The target was a bacterial BolA/IbaG family iron-sulfur metabolism protein: MKLCDQIQKALEAHFKTVLIRDERGDGHFVQVVCVDDIFNGQSLVARSRGINKVVLPWQEKVHAWSVKGFTFDEWERKKDTFEYQQYQHYPKY

The starting design was a 65-residue minibinder: SEEEIIRAAIIKNLIELLQLMRKTIKIIEKAIKGGDVELARDLIDFYSRDLRSDIQDFIEVAEKL

Predicted structure:
Amino acid sequence: MKLCDQIQKALEAHFKTVLIRDERGDGHFVQVVCVDDIFNGQSLVARSRGINKVVLPWQEKVHAWSVKGFTFDEWERKKDTFEYQQYQHYPKY
Amino acid sequence: SEEEIIRAAIIKNLIELLQLMRKTIKIIEKAIKGGDVELARDLIDFYSRDLRSDIQDFIEVAEKL
């Protein structure tokens, strides 16, 4: 199972919507978005800490990480912007 | 008061953004000190886009207050 597939599965156990961008296609530069209303009332850092706890087993296998948590209302405003159009569900197939 | 709560939230988010920037700089610094110039370049490209996105997200929150 590919690295992003494992990360997707692990995050889906904790968050309702999980999208990943494998920027280089090699699994070493990984960007994660988690969408869940559990993030209501949490600061940016608190959201990232919660996501990072889940992905801890993979942190040494990846050169760079970006993790972001949004509520569904926030995500509606973000999902169609240039910044977030390349995020997708894993596996692709 | 509500104003004090909002101001505290803005300050907290700004401090957290600055802490994220500091962490990112340390990661890039380690690659440079390790002599891996290509990795350092890739990290700078990755994190500069990520930081720009984080700054935009912060601005959007601040503008609603």

The site on the target combined strand residues such as Phe29, Ala64, Trp65, Ser66 and Lys68, loop residues including Arg24, Ser43 and His63, and helical stretches bearing Leu44, Val45, Arg49 and Lys78. All structures and outcomes described here came from computational prediction, so real binding may differ. The starting design could not be placed on the target with confidence. Each variant was built from, and compared with, the best design so far, called the incumbent.

Leu43→Glu, in the binder's second helix, was predicted to be harmful and was dropped. Neither version had a reliable placement, so contacts could not explain the cost of exchanging a hydrophobic side chain for a charged one.

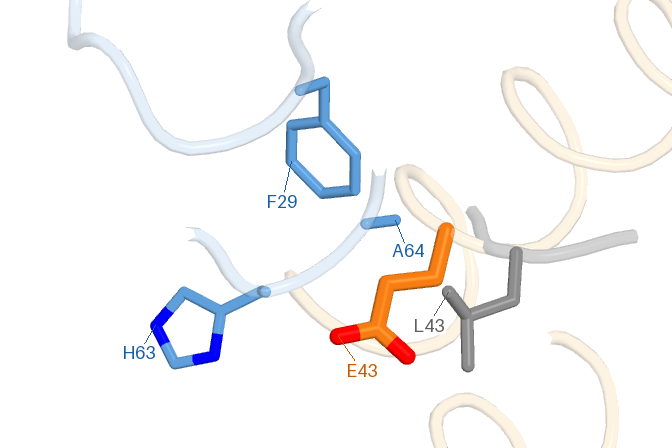
Leu43→Glu, with the old side chain in gray, the new one in orange, and target Phe29, His63 and Ala64 in blue. Dashes in these pictures mark polar contacts in a single prediction; the description keeps to bonds found in a majority of the models.

With Asp54→Asn, also in the second helix, predicted affinity rose, and this variant became the incumbent. The binder now took a definite position, with Asn54 just grazing target Lys68. The mutation removed a negative charge while preserving size. Since aspartate would ordinarily suit a neighboring lysine, that faint contact did not explain the gain.

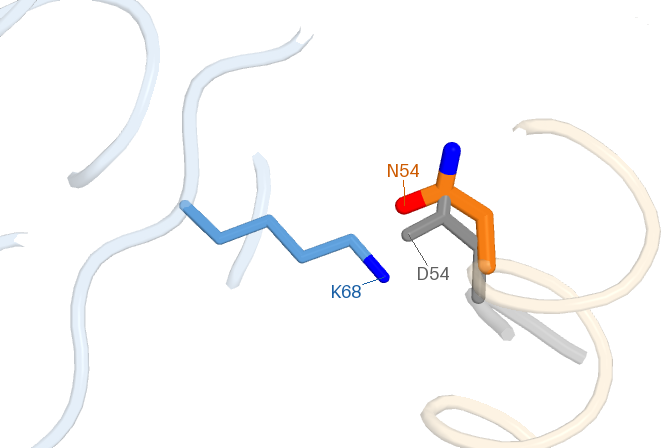
Asp54→Asn, shown with target Lys68.

Asn54→Lys was predicted to be harmless but no improvement, so asparagine stayed. The longer side chain lay against target Lys68, while binder Ser53 lost its hydrogen bond to target Tyr84. Any benefit from closer packing may have been offset by that loss or by bringing positive charges together.

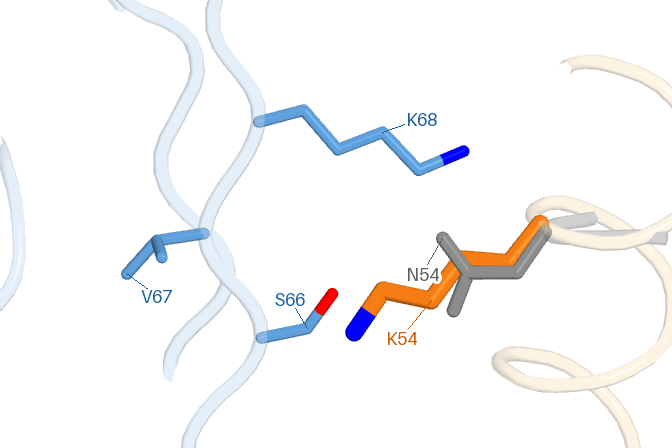
Asn54→Lys, with target Ser66, Val67 and Lys68.

Phe46→Glu, in the second helix, was predicted to diminish binding greatly and was discarded. The phenylalanine ring had nestled among target Glu23, Phe29, Gln31, Ala64, Trp65 and Ser66; with glutamate, the binder could no longer be placed reliably. The ring probably served as an anchor, covering a broad surface where a carboxylate would be costly to bury.

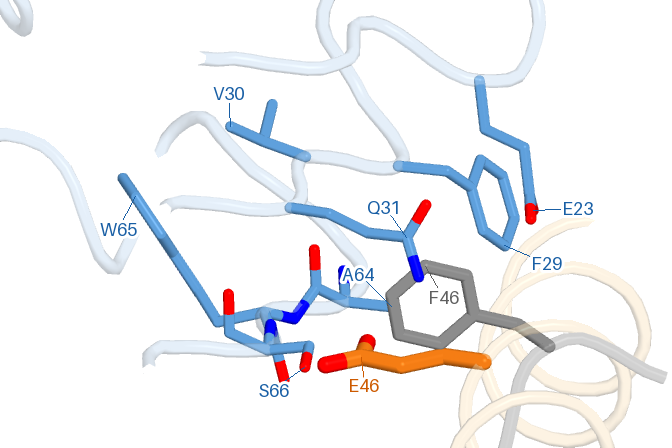
Phe46→Glu laid onto the earlier design's pose, with target residues including Phe29, Gln31, Ala64 and Trp65.

Predicted affinity fell with Leu43→Tyr, and leucine was retained. Leucine had rested against target His63, whereas tyrosine also reached Phe29 and Ala64. However, binder Leu39 lost contact with target His63, and the hydrogen bonds from binder Tyr47 to the target's Trp65 backbone and from binder Ser53 to target Glu83 disappeared. The larger ring may have gained its own contacts by displacing its neighbors.

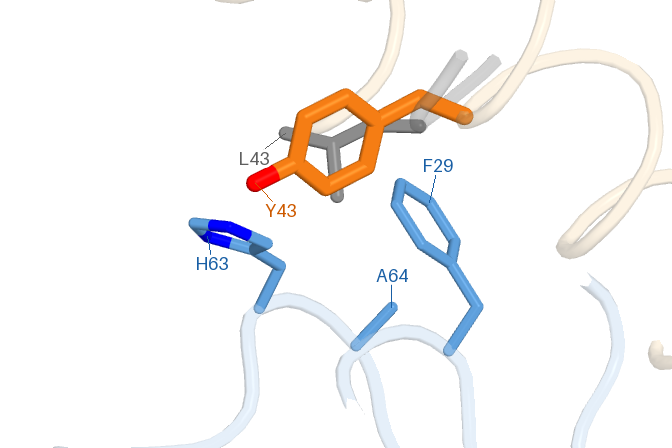
Leu43→Tyr, with target Phe29, His63 and Ala64.

Leu20→Asp + Val61→Gln, in the first and second helices respectively, was predicted to be helpful, and both mutations were carried forward. Leu20 had made no lasting contact, while Asp20 brushed target Val45. Gln61 preserved valine's packing against target Leu44, and its longer, polar side chain added a hydrogen bond to target Glu74. Elsewhere, binder Arg49 was no longer close to the like-charged target Arg21, though binder Ser53 lost its bond to target Tyr84. Neither mutation could be credited separately.

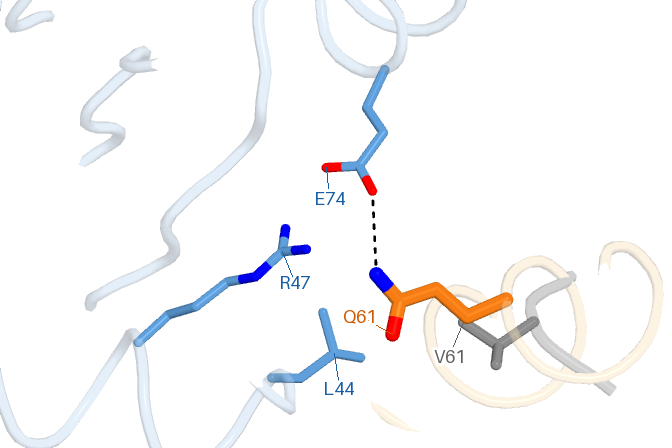
Val61→Gln, with target Leu44, Arg47 and Glu74.

For Asp42→Trp + Tyr47→Ile, both in the second helix, predicted affinity decreased sharply, and the incumbent stood. Asp42 had touched target Phe29 and formed a salt bridge with target Arg24. Tyr47 had covered target Ala64 and hydrogen-bonded to the Trp65 backbone. Tryptophan lacks the charge and isoleucine the hydroxyl for those polar interactions, so either mutation might explain why the variant had no dependable placement.

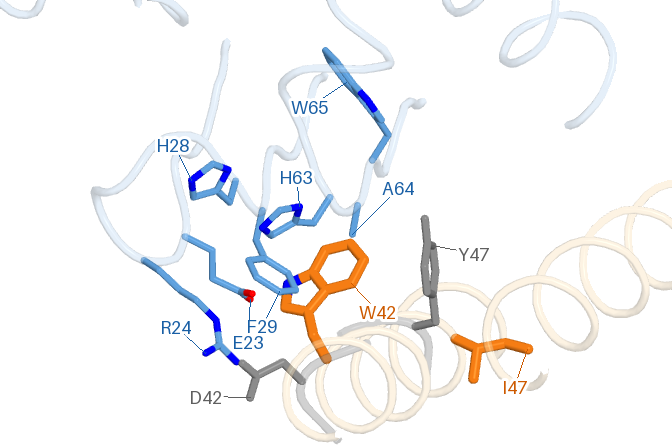
Asp42→Trp + Tyr47→Ile laid onto the earlier design's pose, with target residues including Arg24, Phe29, Ala64 and Trp65.

Ile27→Arg, in the first helix, was predicted to diminish binding and was set aside. Isoleucine had no persistent target contact, whereas arginine reached target Trp65. Binder Asp20 gained a salt bridge to target Arg49, but binder Asp45 lost its bridge to target Arg24. This mixed exchange offered no clear explanation.

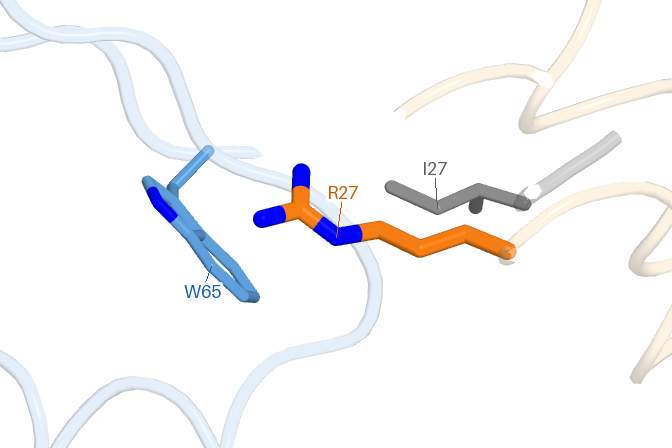
Ile27→Arg, shown with target Trp65.

Leu17→Phe, in the first helix, was predicted to boost binding and joined the incumbent. Both side chains only skimmed target Val45, so the benefit may have been indirect, with the bulkier ring adjusting how the helices sat. Binder Asp20 settled against target Val45, although binder Asp45 lost its salt bridge to target Arg24 and approached the like-charged Glu23. The contacts alone did not account for the improvement.

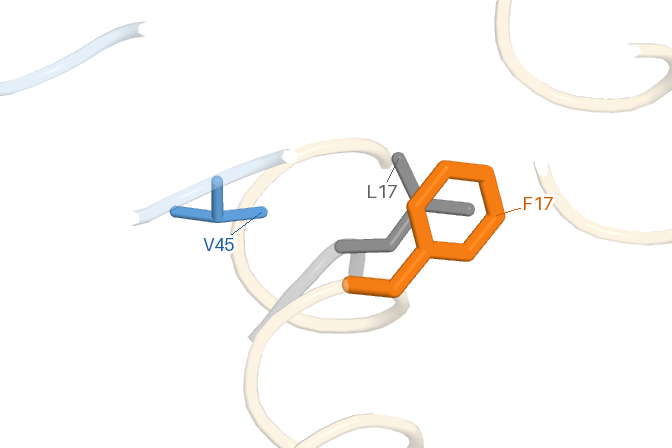
Leu17→Phe, shown with target Val45.

With Glu3→Arg + Lys33→Glu + Gly34→Ser, all in the first helix, predicted affinity decreased, and none was kept. These positions had no consistent target contact before or after. Binder Asn13 gained a hydrogen bond to target Ser43, while binder Glu16 lost its bond to that serine and binder Gln61 lost its bond to target Glu74. The effect was presumably indirect and could not be assigned to one mutation.

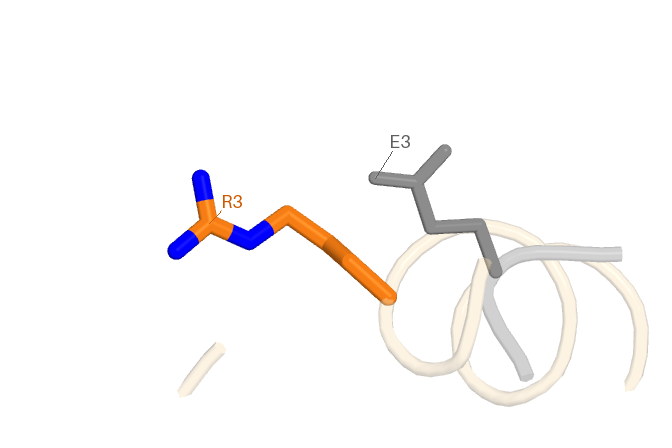
Glu3→Arg, with the old binder laid onto the new pose and no target residue near enough to draw.

Leu39→Arg + Asn54→Arg + Phe58→Tyr, along the second helix, was predicted to be very harmful and was rejected. Leu39 had pressed against target His63, which Arg39 hardly reached, and binder Leu43 lost that histidine too. Arg54 traded asparagine's hydrogen bond to target Lys68 for packing there and bonds to target Ser48, Ser66 and the Val67 backbone. Tyr58 stayed on target Leu44, as phenylalanine had. Lost packing around His63 may have outweighed the new hydrogen bonds, though the mutations' effects could not be separated.

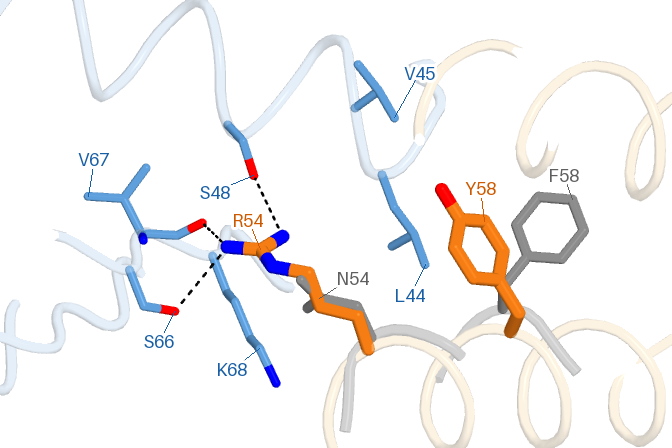
Asn54→Arg + Phe58→Tyr, with target residues including Leu44, Ser48, Ser66, Val67 and Lys68.

Predicted affinity fell steeply with Ser53→Thr + Asp57→Tyr in the second helix, leaving the incumbent in place. Asp57 had formed salt bridges with target Lys68 and Lys78; the uncharged tyrosine instead engaged target Leu44. Thr53 lay against target Lys68 and hydrogen-bonded to target Tyr84, where serine had bonded to the lysine. Binder Glu60 also lost its bridge to target Lys78, and binder Phe58 left Leu44. Broken charge pairing was a plausible cause, although the threonine may have contributed.

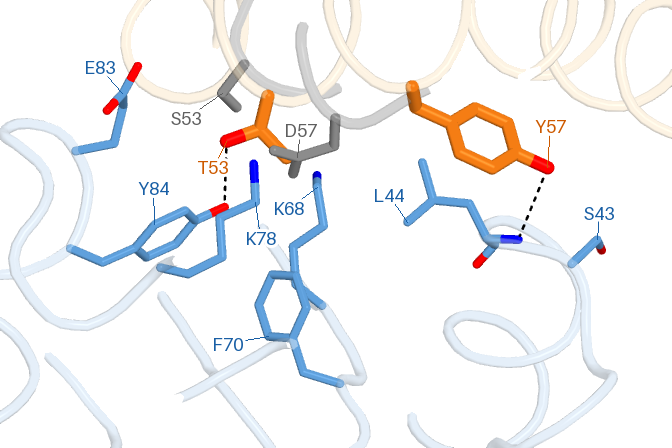
Ser53→Thr + Asp57→Tyr, with target residues including Leu44, Lys68, Lys78 and Tyr84.

Asn13→Asp + Thr24→Ser + Phe58→Tyr, spanning both helices, increased predicted affinity and gave a new incumbent. Asn13 had only grazed target Ser43. Asp13 fitted against Ser43 and Val45, hydrogen-bonding to the serine and to the backbone of target Leu44 and Val45. Backbone NH groups exposed at the start of a helix suit a carboxylate, which probably favored this arrangement. Position 24 remained off the interface, and position 58 remained on target Leu44. Binder Asp20 also gained a salt bridge to target Arg49. Asp13 showed the clearest local change, but the gain belonged to the combination.

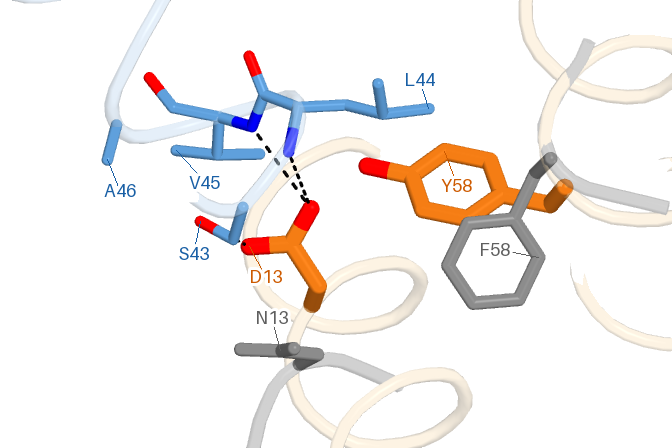
Asn13→Asp + Phe58→Tyr, with target Ser43, Leu44, Val45 and Ala46.

Leu39→Ile + Leu43→Glu was predicted to diminish binding severely and was not adopted. Both leucines had contacted target His63, with Leu43 also covering Phe29 and Ala64, and the variant had no trustworthy placement. A charge on this largely nonpolar patch was a likely problem, consistent with the earlier result for Leu43→Glu alone, though isoleucine's different branching could have added to it.

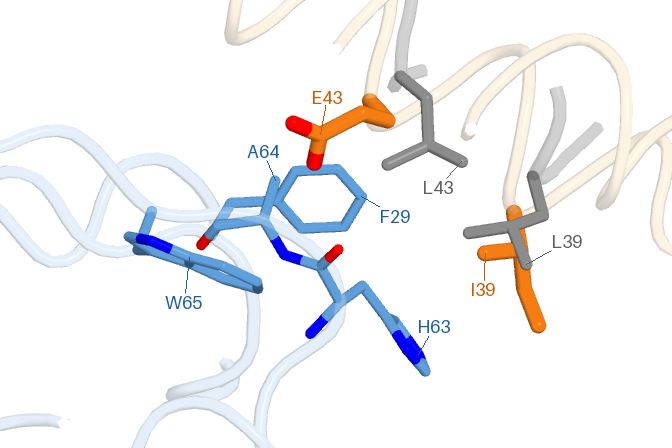
Leu39→Ile + Leu43→Glu laid onto the earlier design's pose, with target Phe29, His63, Ala64 and Trp65.

When Ile27→Arg was tried on this newer incumbent, predicted affinity fell sharply, and isoleucine stayed. Ile27 had lightly touched target His63, and arginine hydrogen-bonded to that residue's backbone. Meanwhile, binder Leu43 lost its packing against His63, and binder Tyr47 lost its bond to the target's Trp65 backbone. The long, charged side chain may have unsettled this part of the interface.

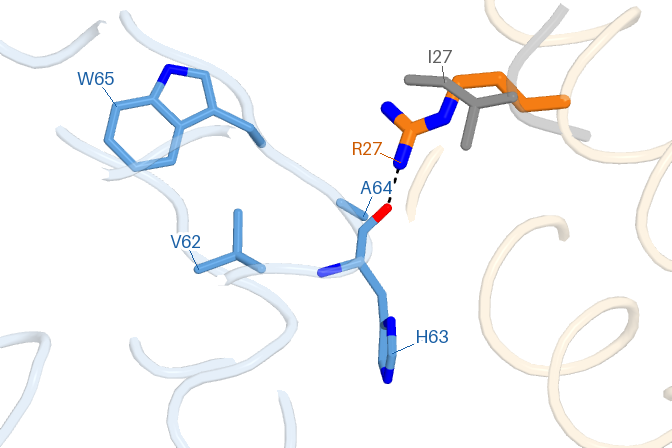
Ile27→Arg, with target Val62, His63, Ala64 and Trp65.

Ile27→Arg + Ala62→Val was predicted to be harmful, and neither mutation was retained. Arginine, like isoleucine, merely brushed target His63, and binder position 62, late in the second helix, made no stable contact in either form. Binder Ser53 gained a hydrogen bond to target Tyr84, but binder Tyr47 again lost its bond to target Trp65, suggesting a similar disturbance.

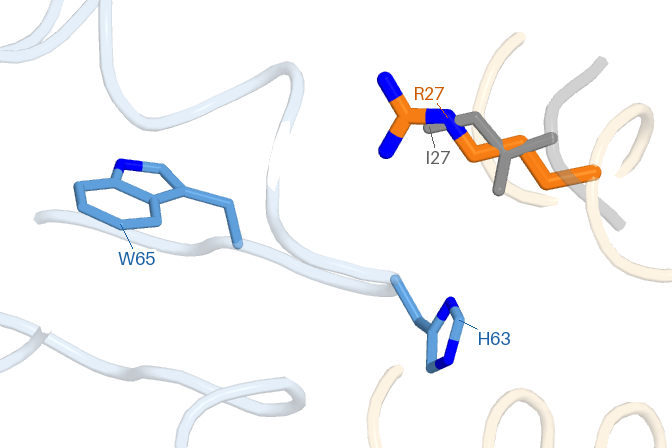
Ile27→Arg, with target His63 and Trp65.

Predicted affinity decreased with Glu16→Leu + Ile27→Arg, both in the first helix, so the incumbent remained. Leu16 preserved glutamate's packing against target Val45 but gave up its salt bridge to target Arg49. Arg27 made only glancing contact with target His63 and Ala64, and the bond from binder Tyr47 to target Trp65 was lost once more.

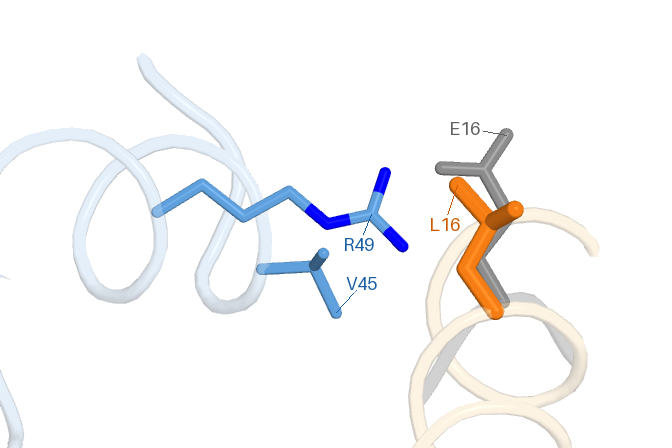
Glu16→Leu, with target Val45 and Arg49.

Glu16→Leu alone left predicted affinity essentially unchanged and was not carried forward. Contact with target Val45 again survived without the bridge to target Arg49. That bridge therefore seemed dispensable, or was compensated by leucine's hydrophobic packing, pointing to Ile27→Arg as the likely liability in the preceding pair.

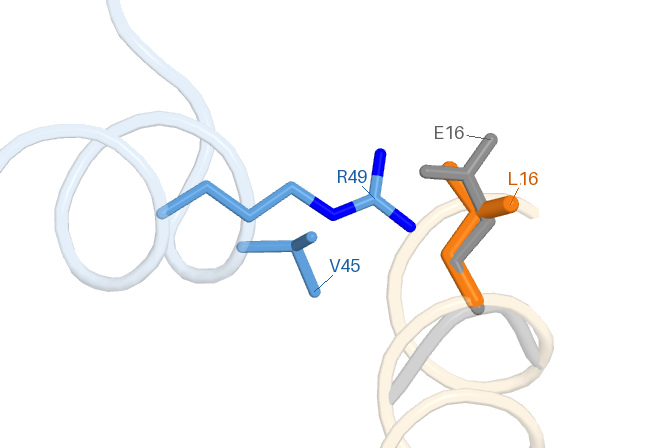
Glu16→Leu, shown beside target Val45 and Arg49.

The best design overall carried Asn13→Asp + Leu17→Phe + Leu20→Asp + Thr24→Ser + Asp54→Asn + Phe58→Tyr + Val61→Gln. Its predicted affinity was far above that of the start, and its interface was modelled with confidence.

Its sequence was: SEEEIIRAAIIKDLIEFLQDMRKSIKIIEKAIKGGDVELARDLIDFYSRDLRSNIQDYIEQAEKL

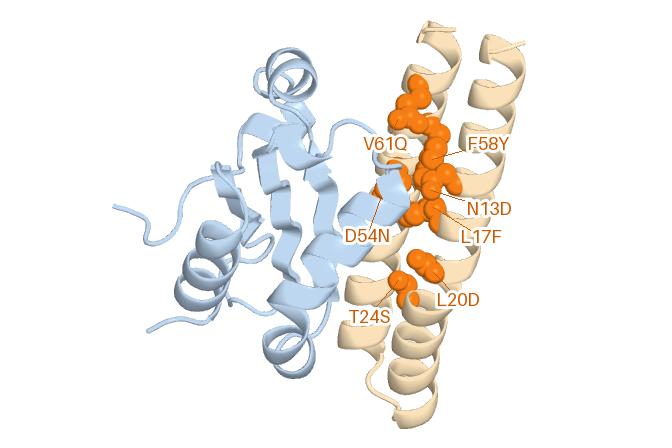
The final complex, with the target in pale blue, the binder in pale orange, and side chains that differ from the start as orange spheres.

The predictions favored a binder whose second helix laid hydrophobic side chains across the target's strands and the adjoining His63. At the center were an aromatic ring at binder position 46, leucines at 39 and 43, and Tyr47, whose hydroxyl could reach the target's Trp65 backbone. Acidic residues flanked this core, with binder Asp42 and Asp45 pairing with target Arg24, binder Asp57 with target Lys68 and Lys78, and binder Glu60 with target Lys78. Binder Asp50 and Ser53 supplied short polar side chains for target Ser66 and Lys68.

Around target Leu44, the favored design used binder Tyr58 and Gln61 for packing and Asp13 for backbone hydrogen bonds, with binder Asp20 meeting target Arg49, although all of these arrived in combinations. Single mutations supported phenylalanine at binder position 17 and asparagine or lysine over aspartate at 54, while position 16 accepted either glutamate or leucine.

The predictions disfavored glutamate at binder positions 43 and 46, tyrosine at 43, arginine at 27, and the combinations that replaced Leu39, Asp42, Tyr47 or Asp57. A larger side chain often found new contacts, yet predicted affinity tended to fall when established packing and charge pairs were lost along the way.